# Antibody mutations at the helical face of a CsbD family protein

The target is a small bacterial protein of the CsbD family. Its binding site is a largely helical surface that includes a short connecting loop and is rich in charged and polar side chains.

Target sequence: MNAEILKGKWKEIKGEVKTKWGKLTDDDLTTVEGNEEKLLGLLQQRYGYARDKAEQDYKEFMDRYVKTDSTKR

Starting antibody Fv: VH: QVQLQESGPGLVKPSETLSLTCSVSGGSISDHLLTWIRQPPGKGLEWVGYIVGGDITYYNPSLKSRITISVAPSKNHFSLELTSMTAADTAVYYCARSTGDSPNVLVYWGQGTLVTVSS VL: DIVMTQSPVSLPVTPGEPASISCNSSQSLLTILGLNILDWYLQKPGQSPKLMIYLASKRYFGVPDRFSGSGSGTDFTLKISRVEAEDVGVYYCMQTLKHRFTFGPGTRVDIK

Structure prediction before any mutation:
Amino acid sequence: MNAEILKGKWKEIKGEVKTKWGKLTDDDLTTVEGNEEKLLGLLQQRYGYARDKAEQDYKEFMDRYVKTDSTKR
Amino acid sequence: QVQLQESGPGLVKPSETLSLTCSVSGGSISDHLLTWIRQPPGKGLEWVGYIVGGDITYYNPSLKSRITISVAPSKNHFSLELTSMTAADTAVYYCARSTGDSPNVLVYWGQGTLVTVSS
Amino acid sequence: DIVMTQSPVSLPVTPGEPASISCNSSQSLLTILGLNILDWYLQKPGQSPKLMIYLASKRYFGVPDRFSGSGSGTDFTLKISRVEAEDVGVYYCMQTLKHRFTFGPGTRVDIK
């Protein structure tokens, strides 16, 4: 679900990703191209997160994005 | 093709410091988990530690005070120092690297180098 | 620490017969995204370990389809449907969920 949303709406989401995780470069975001595993990998690489922490922060971000997007109908 | 190669002394005296280098070719060390693993002869694999982001390190708690892992980005190398060596540290030492498609997965391994601690 | 265990310690097999290796973790490896952070490695005699399976069930590139991984949470299995001579070696499960990576003690698969 999060993986499909991230992939399908990457153009819309990547700006919010960059705002949330300022250590990600524009080249990083180009590499991600909405791929969930690549984004999680970059969070671990740039922030030194363990896998479970990276997943938790990513899920919290995606949950907030989905709520915000759905309330803007 | 990404290839990793360990180099360093094969013999270390008790109480001295081991210094190993992993040379990486066919790919970059940047943006990957860079890992050291060891294997005592006839025994299992033991994670030593990793470095990520050029300076963020995590070490095996049983060895923590003796480990230093660092990078030399200009040479595309990363290194392990292990202080106060004892016979229990005799092992084959491997370096390994992840890939961007499989984070946390150690896809690339060096061939391993045997380090013997003897008086 | 997440303690990993494996059984059996040693598994003698006849070529062409199936093999099954168990791996257990002291804590769940199932993440909040529904992924199992459990990998399998094969170390052939005299060689470095090679990745076989990741995320509990995904075969790495070039790994024959006679290898399959299954399980979730704390209990995982690697199966070889028909063992070949080239499959001899020590199989390790490994978790990378936490900063400290831990391996199982290994299962030696050998031809009897």

All structures and binding outcomes here are computed predictions, with no affinity measurements behind them. Numbering runs sequentially along each chain, without an antibody numbering scheme.

In the starting model, the heavy chain covers target E37 through G48, and the light chain covers Y49 through K59. Each mutant is built on the running best and compared with it, beginning with the starting design.

## The light-chain loops and CDR-H3

Light-chain L33W with L97T comes out far behind in the prediction. L33, in CDR-L1, lies against target E55, Y58 and K59, while L97, in CDR-L3, forms backbone hydrogen bonds with target R51 and D52. The mutant has no reliable docking pose, so its contacts cannot be read and neither mutation can be singled out.

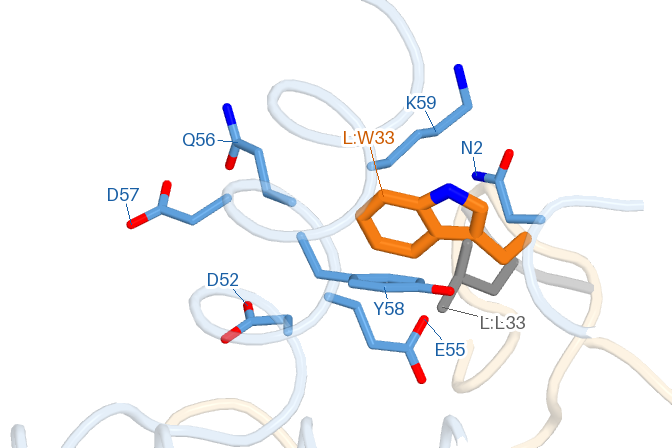
Light-chain L33W, laid onto the earlier design's pose near target E55, Y58 and K59, with the old side chain gray, the new one orange and target residues blue. The close-ups each come from a single predicted structure, whose polar contacts are dashed; the discussion ignores those that don't recur across predictions.

Light-chain L97H alone is predicted to be very harmful. Leucine rests against target D52 beside those backbone bonds, whereas histidine leaves the model unable to place the antibody with confidence. The backbone pairing may depend on the shape of this side chain.

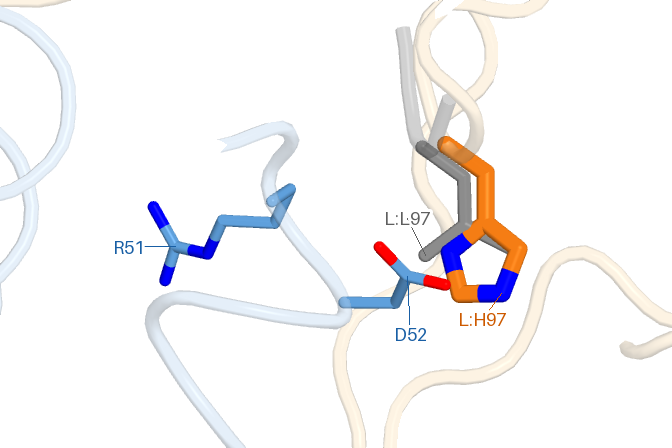
Light-chain L97H near target R51 and D52.

Combining heavy-chain N104G with light-chain T31E puts the prediction far behind. Glycine gives up the CDR-H3 asparagine's hydrogen bond to target Q44 and its packing on R51. Glutamate replaces threonine's hydrogen bond to target E55 with a negative charge beside that acid. Either change could be costly.

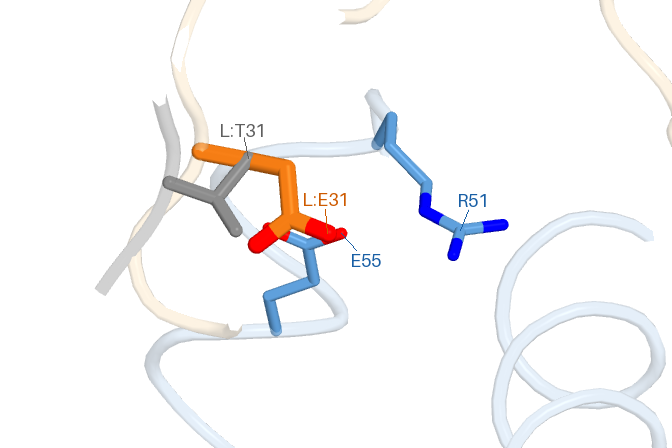
Light-chain T31E beside target R51 and E55.

The light-chain CDR-L1 pair L35D and I37T is predicted to be harmful. L35 only grazes the target; aspartate forms a salt bridge with target R51 but also approaches E37 and E55, whose repulsion may outweigh it. Threonine keeps isoleucine's contact with R51. Elsewhere, heavy-chain D101 loses its salt bridge to target K38.

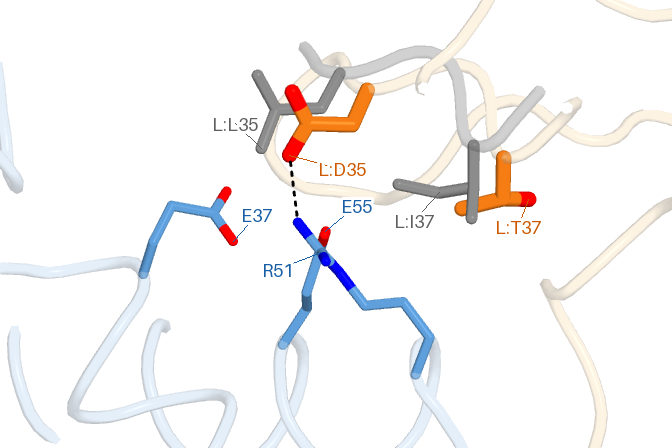
Light-chain L35D and I37T with target E37, R51 and E55.

Light-chain H99M, in CDR-L3, comes out behind in the prediction. Histidine sits against target Y49 and A50, while methionine retains only A50, suggesting that a flat ring fits this loop better than a flexible chain. The heavy-chain D101 salt bridge also disappears.

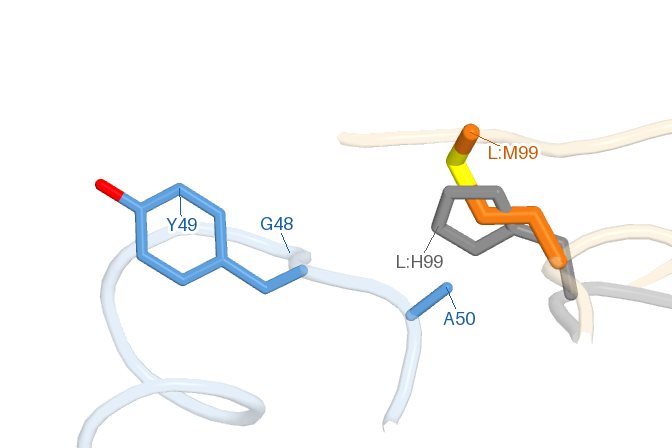
Light-chain H99M beside target G48, Y49 and A50.

A large predicted loss follows light-chain L33Q. Glutamine preserves the backbone hydrogen bond and packing with target E55 but loses Y58 and K59, and heavy-chain N104 lets go of target Q44 and R51. An aromatic ring and a lysine's hydrocarbon stem probably favor leucine over a polar amide.

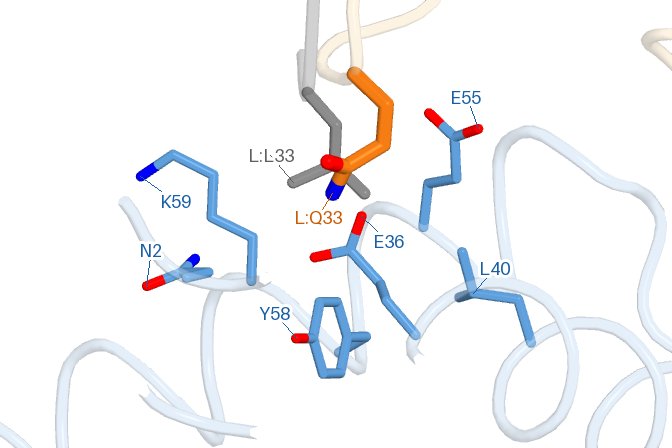
Light-chain L33Q among target E55, Y58 and K59.

Light-chain I32K, in CDR-L1, comes out ahead in the prediction and becomes the running best. Isoleucine touches target E55, Q56 and K59; lysine touches only K59. Meanwhile, backbone hydrogen bonding to target Q45 passes from heavy-chain D31 to H32 and is rearranged at G53. A positive charge may suit the nearby acids, but no new salt bridge appears, and the contacts do not clearly explain the gain.

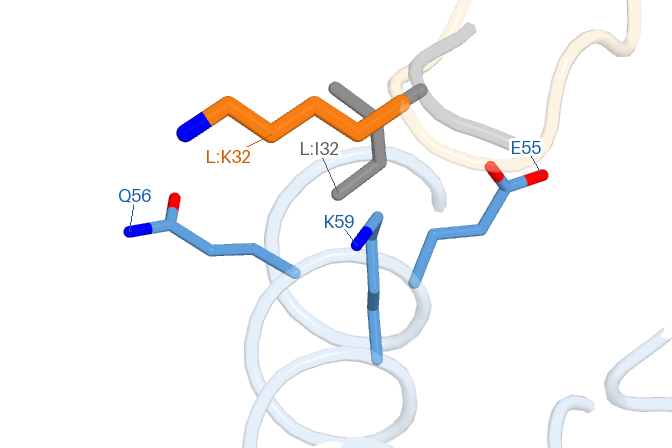
Light-chain I32K near target E55, Q56 and K59.

Light-chain T96Q, in CDR-L3, is predicted to be strongly harmful. Threonine only brushes target R51, and glutamine only brushes A50 and R51. However, the pose shifts, and heavy-chain G53 and I56 lose contacts with target Q45 and G48, respectively. The longer side chain may disturb how the loop sits.

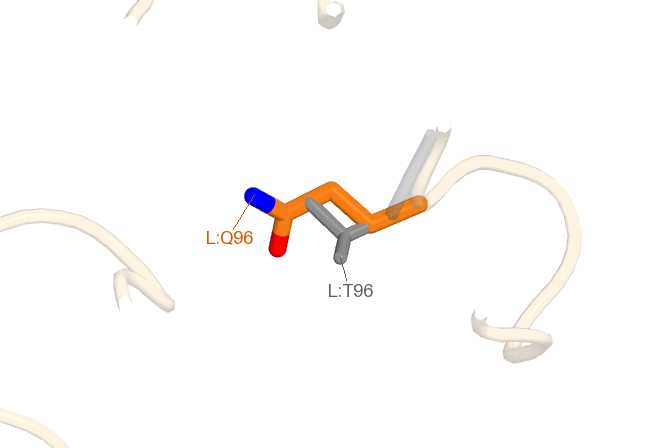
Light-chain T96Q, with the old binder laid onto the new pose and no target residue close enough to be drawn.

With heavy-chain G100R and D101S in CDR-H3, the mutant falls behind in the prediction. Where glycine makes little contact, arginine bridges to target D28 and bonds to Q45 through its backbone, but it also approaches the positive R46. Serine still touches target K38 without aspartate's salt bridge. The new charge pair apparently fails to offset these costs.

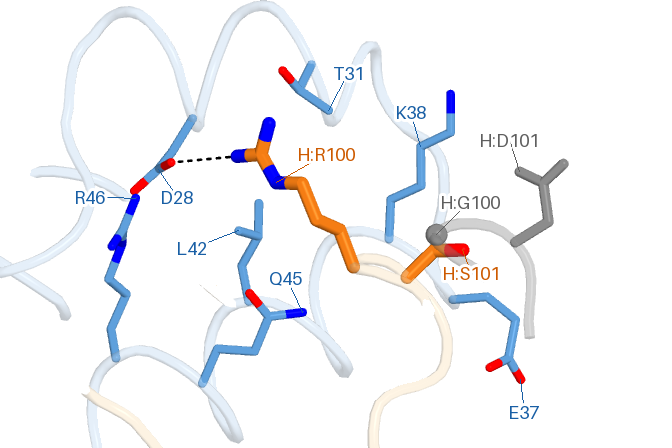
Heavy-chain G100R and D101S near target D28, K38, Q45 and R46.

Light-chain H99I lands far behind in the prediction. Like methionine, isoleucine keeps target A50 and loses Y49, reinforcing the inference that histidine's ring matters. Heavy-chain P103 also loses contact with target E37, and heavy-chain N104 loses its hydrogen bond to Q44.

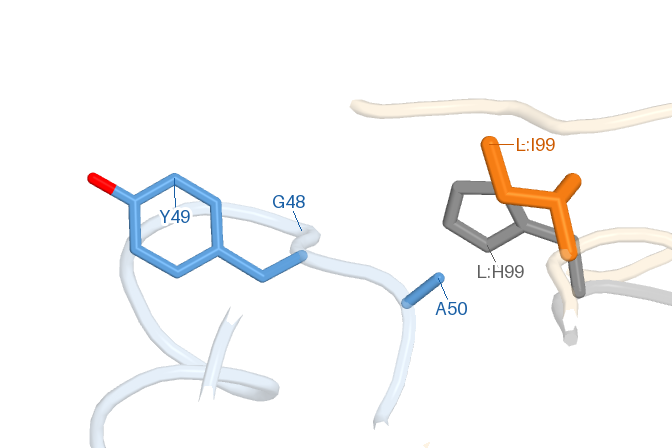
Light-chain H99I beside target G48, Y49 and A50.

## CDR-H2 and the light-chain contacts

Heavy-chain I56T is predicted to be harmful. Isoleucine covers target G48, whereas the smaller, more polar threonine scarcely reaches it. Glycine leaves the target's backbone exposed here, and a larger nonpolar group probably fits against it better.

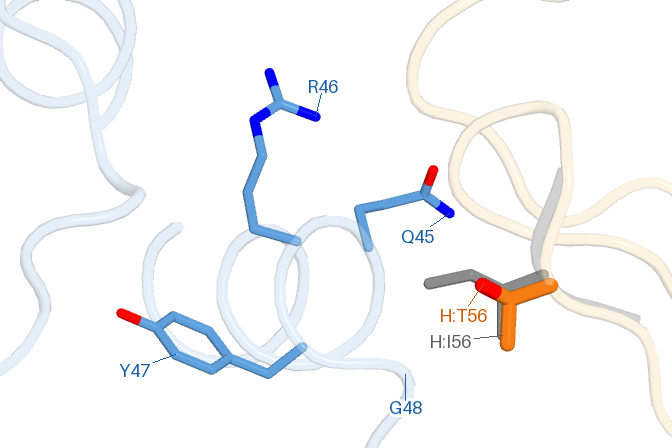
Heavy-chain I56T near target Y47 and G48.

Heavy-chain G53T with light-chain T31S is predicted to be helpful, and both join I32K in the running best. Threonine keeps glycine's backbone bond to target Q45 and adds side-chain hydrogen bonding and packing. Serine preserves the hydrogen bond to target E55 with less bulk, while the backbones of light-chain K32 and L33 gain bonds to that glutamate. Both changes plausibly suit their polar partners, but their contributions cannot be separated.

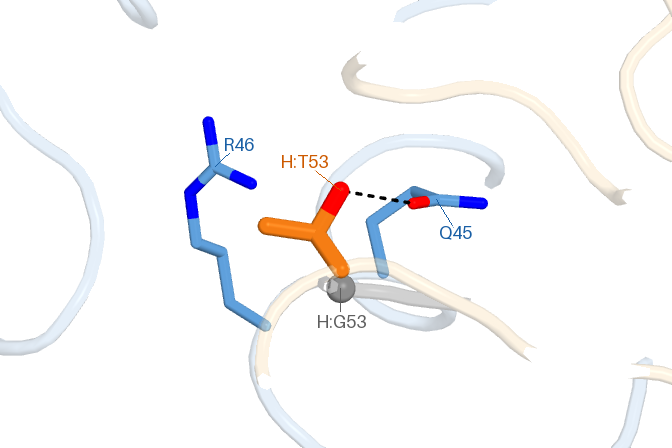
Heavy-chain G53T beside target Q45 and R46.

Heavy-chain I56T together with light-chain L97I comes out far behind in the prediction. Threonine again pulls back from target G48. Isoleucine keeps the backbone bond to target D52 but loses leucine's packing there and the bond to R51. Since I56T alone costs less on the preceding running best, L97I probably adds to the loss, perhaps because it branches close to the backbone.

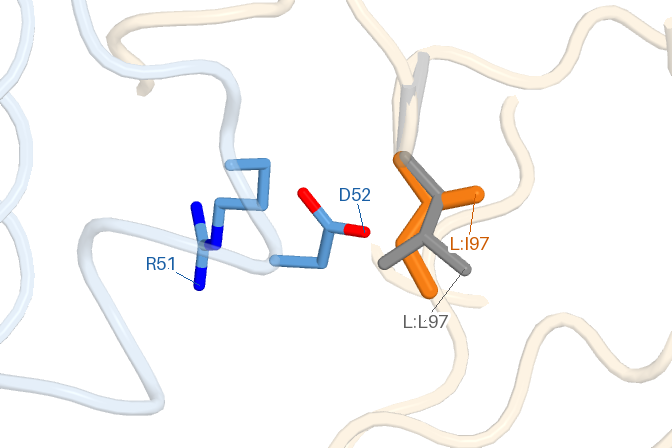
Light-chain L97I near target R51 and D52.

Heavy-chain V52S with Y58Q is predicted to be harmless, finishing about level, and is not carried forward. Serine trades valine's packing on target Q45 for a hydrogen bond to the R46 backbone. Glutamine keeps tyrosine's bond to the target G48 backbone but not its packing. As the pose shifts, heavy-chain Y50 takes up contact with G48, which may compensate.

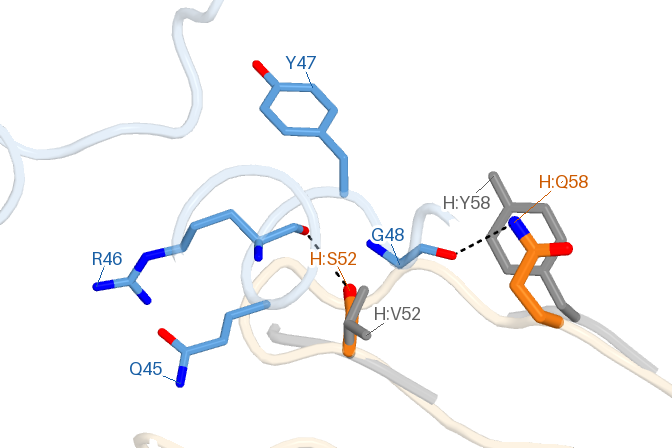
Heavy-chain V52S and Y58Q near target Q45, R46 and G48, with the old binder laid onto the new pose.

## CDR-H3 with CDR-H1 and CDR-L1

The prediction puts heavy-chain L33M with G100S behind. In CDR-H1, leucine's faint contact with target Q45 vanishes with methionine. Serine at position 100 grazes Q45, where glycine grazes target E37 and K38. These marginal contacts explain little, although heavy-chain H32 also loses its backbone bond to Q45.

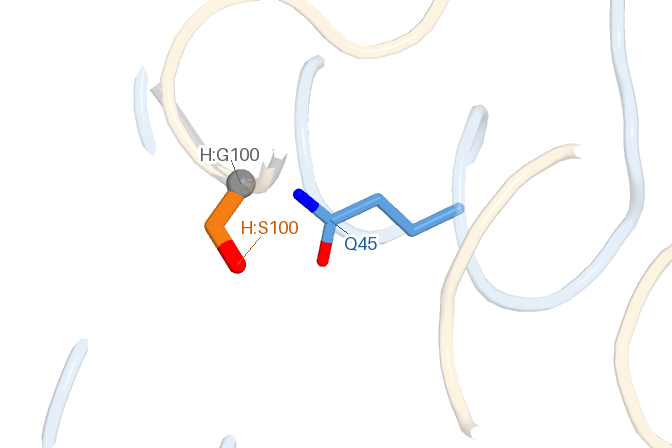
Heavy-chain G100S near target Q45, with the old binder laid onto the new pose.

Heavy-chain P103I paired with light-chain L33Y is predicted to be harmful. Proline sits against target E37 and G41, while isoleucine finds no stable contact. Tyrosine keeps target E55 and Y58, reaches E36 and hydrogen-bonds to N2, but loses K59. Removing proline may loosen CDR-H3, though the tyrosine could also contribute.

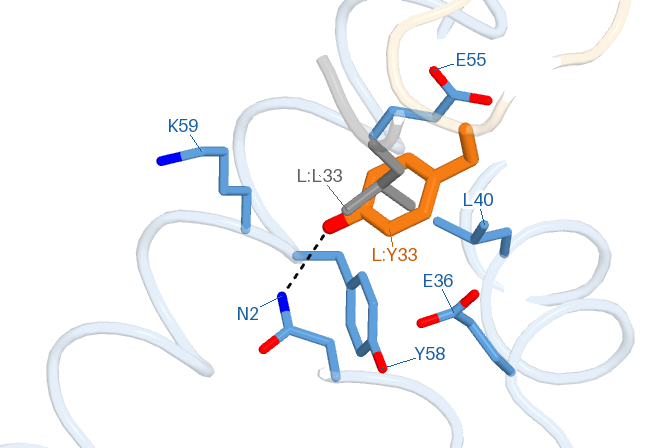
Light-chain L33Y among target N2, E36, E55, Y58 and K59.

Heavy-chain N104S with light-chain S31G comes out behind in the prediction, leaving the running best unchanged. In the running best, asparagine hydrogen-bonds to target Q44 and R51, which the shorter serine hardly reaches. Glycine removes the hydroxyl that bonds to target E55. Heavy-chain T53 also loses its bonds to Q45, so weakened hydrogen bonding is a plausible explanation.

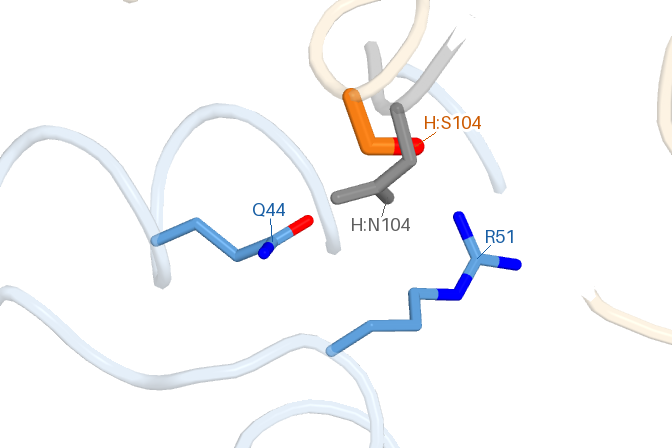
Heavy-chain N104S beside target Q44 and R51.

## The assembled interface

The best design overall carries heavy-chain G53T and light-chain T31S and I32K. It comes out far ahead of the start in the prediction, with a confidently modelled interface.

Final sequence: VH: QVQLQESGPGLVKPSETLSLTCSVSGGSISDHLLTWIRQPPGKGLEWVGYIVTGDITYYNPSLKSRITISVAPSKNHFSLELTSMTAADTAVYYCARSTGDSPNVLVYWGQGTLVTVSS VL: DIVMTQSPVSLPVTPGEPASISCNSSQSLLSKLGLNILDWYLQKPGQSPKLMIYLASKRYFGVPDRFSGSGSGTDFTLKISRVEAEDVGVYYCMQTLKHRFTFGPGTRVDIK

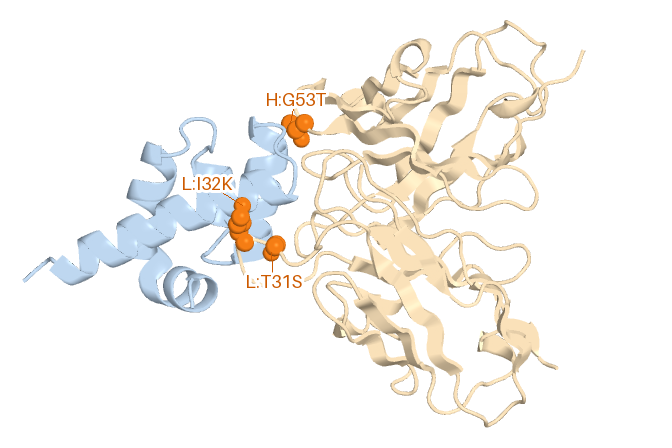
The whole final complex, with the target pale blue, the binder pale orange and side chains that differ from the start shown as orange spheres.

On the light chain, the predictions favor a small hydroxyl at position 31 for target E55, lysine at 32, and leucine at 33 against Y58 and K59. They favor leucine at 97, where the backbone pairs with target R51 and D52, and histidine at 99 against Y49. Light-chain K98 supplies a salt bridge to D52, although it is never varied.

On the heavy chain, they favor isoleucine at 56 over target G48 and, on evidence from paired mutations, threonine at 53 for Q45, aspartate at 101 for K38, proline at 103 against E37 and G41, and asparagine at 104 for Q44 and R51. Positions 52 and 58 tolerate smaller polar residues when changed together.

The predictions argue against placing acids near target E37 and E55, shortening side chains that make hydrogen bonds, and reshaping light-chain positions 96, 97 and 99. A new salt bridge is not enough in these models when it comes with a nearby like charge and the loss of established contacts.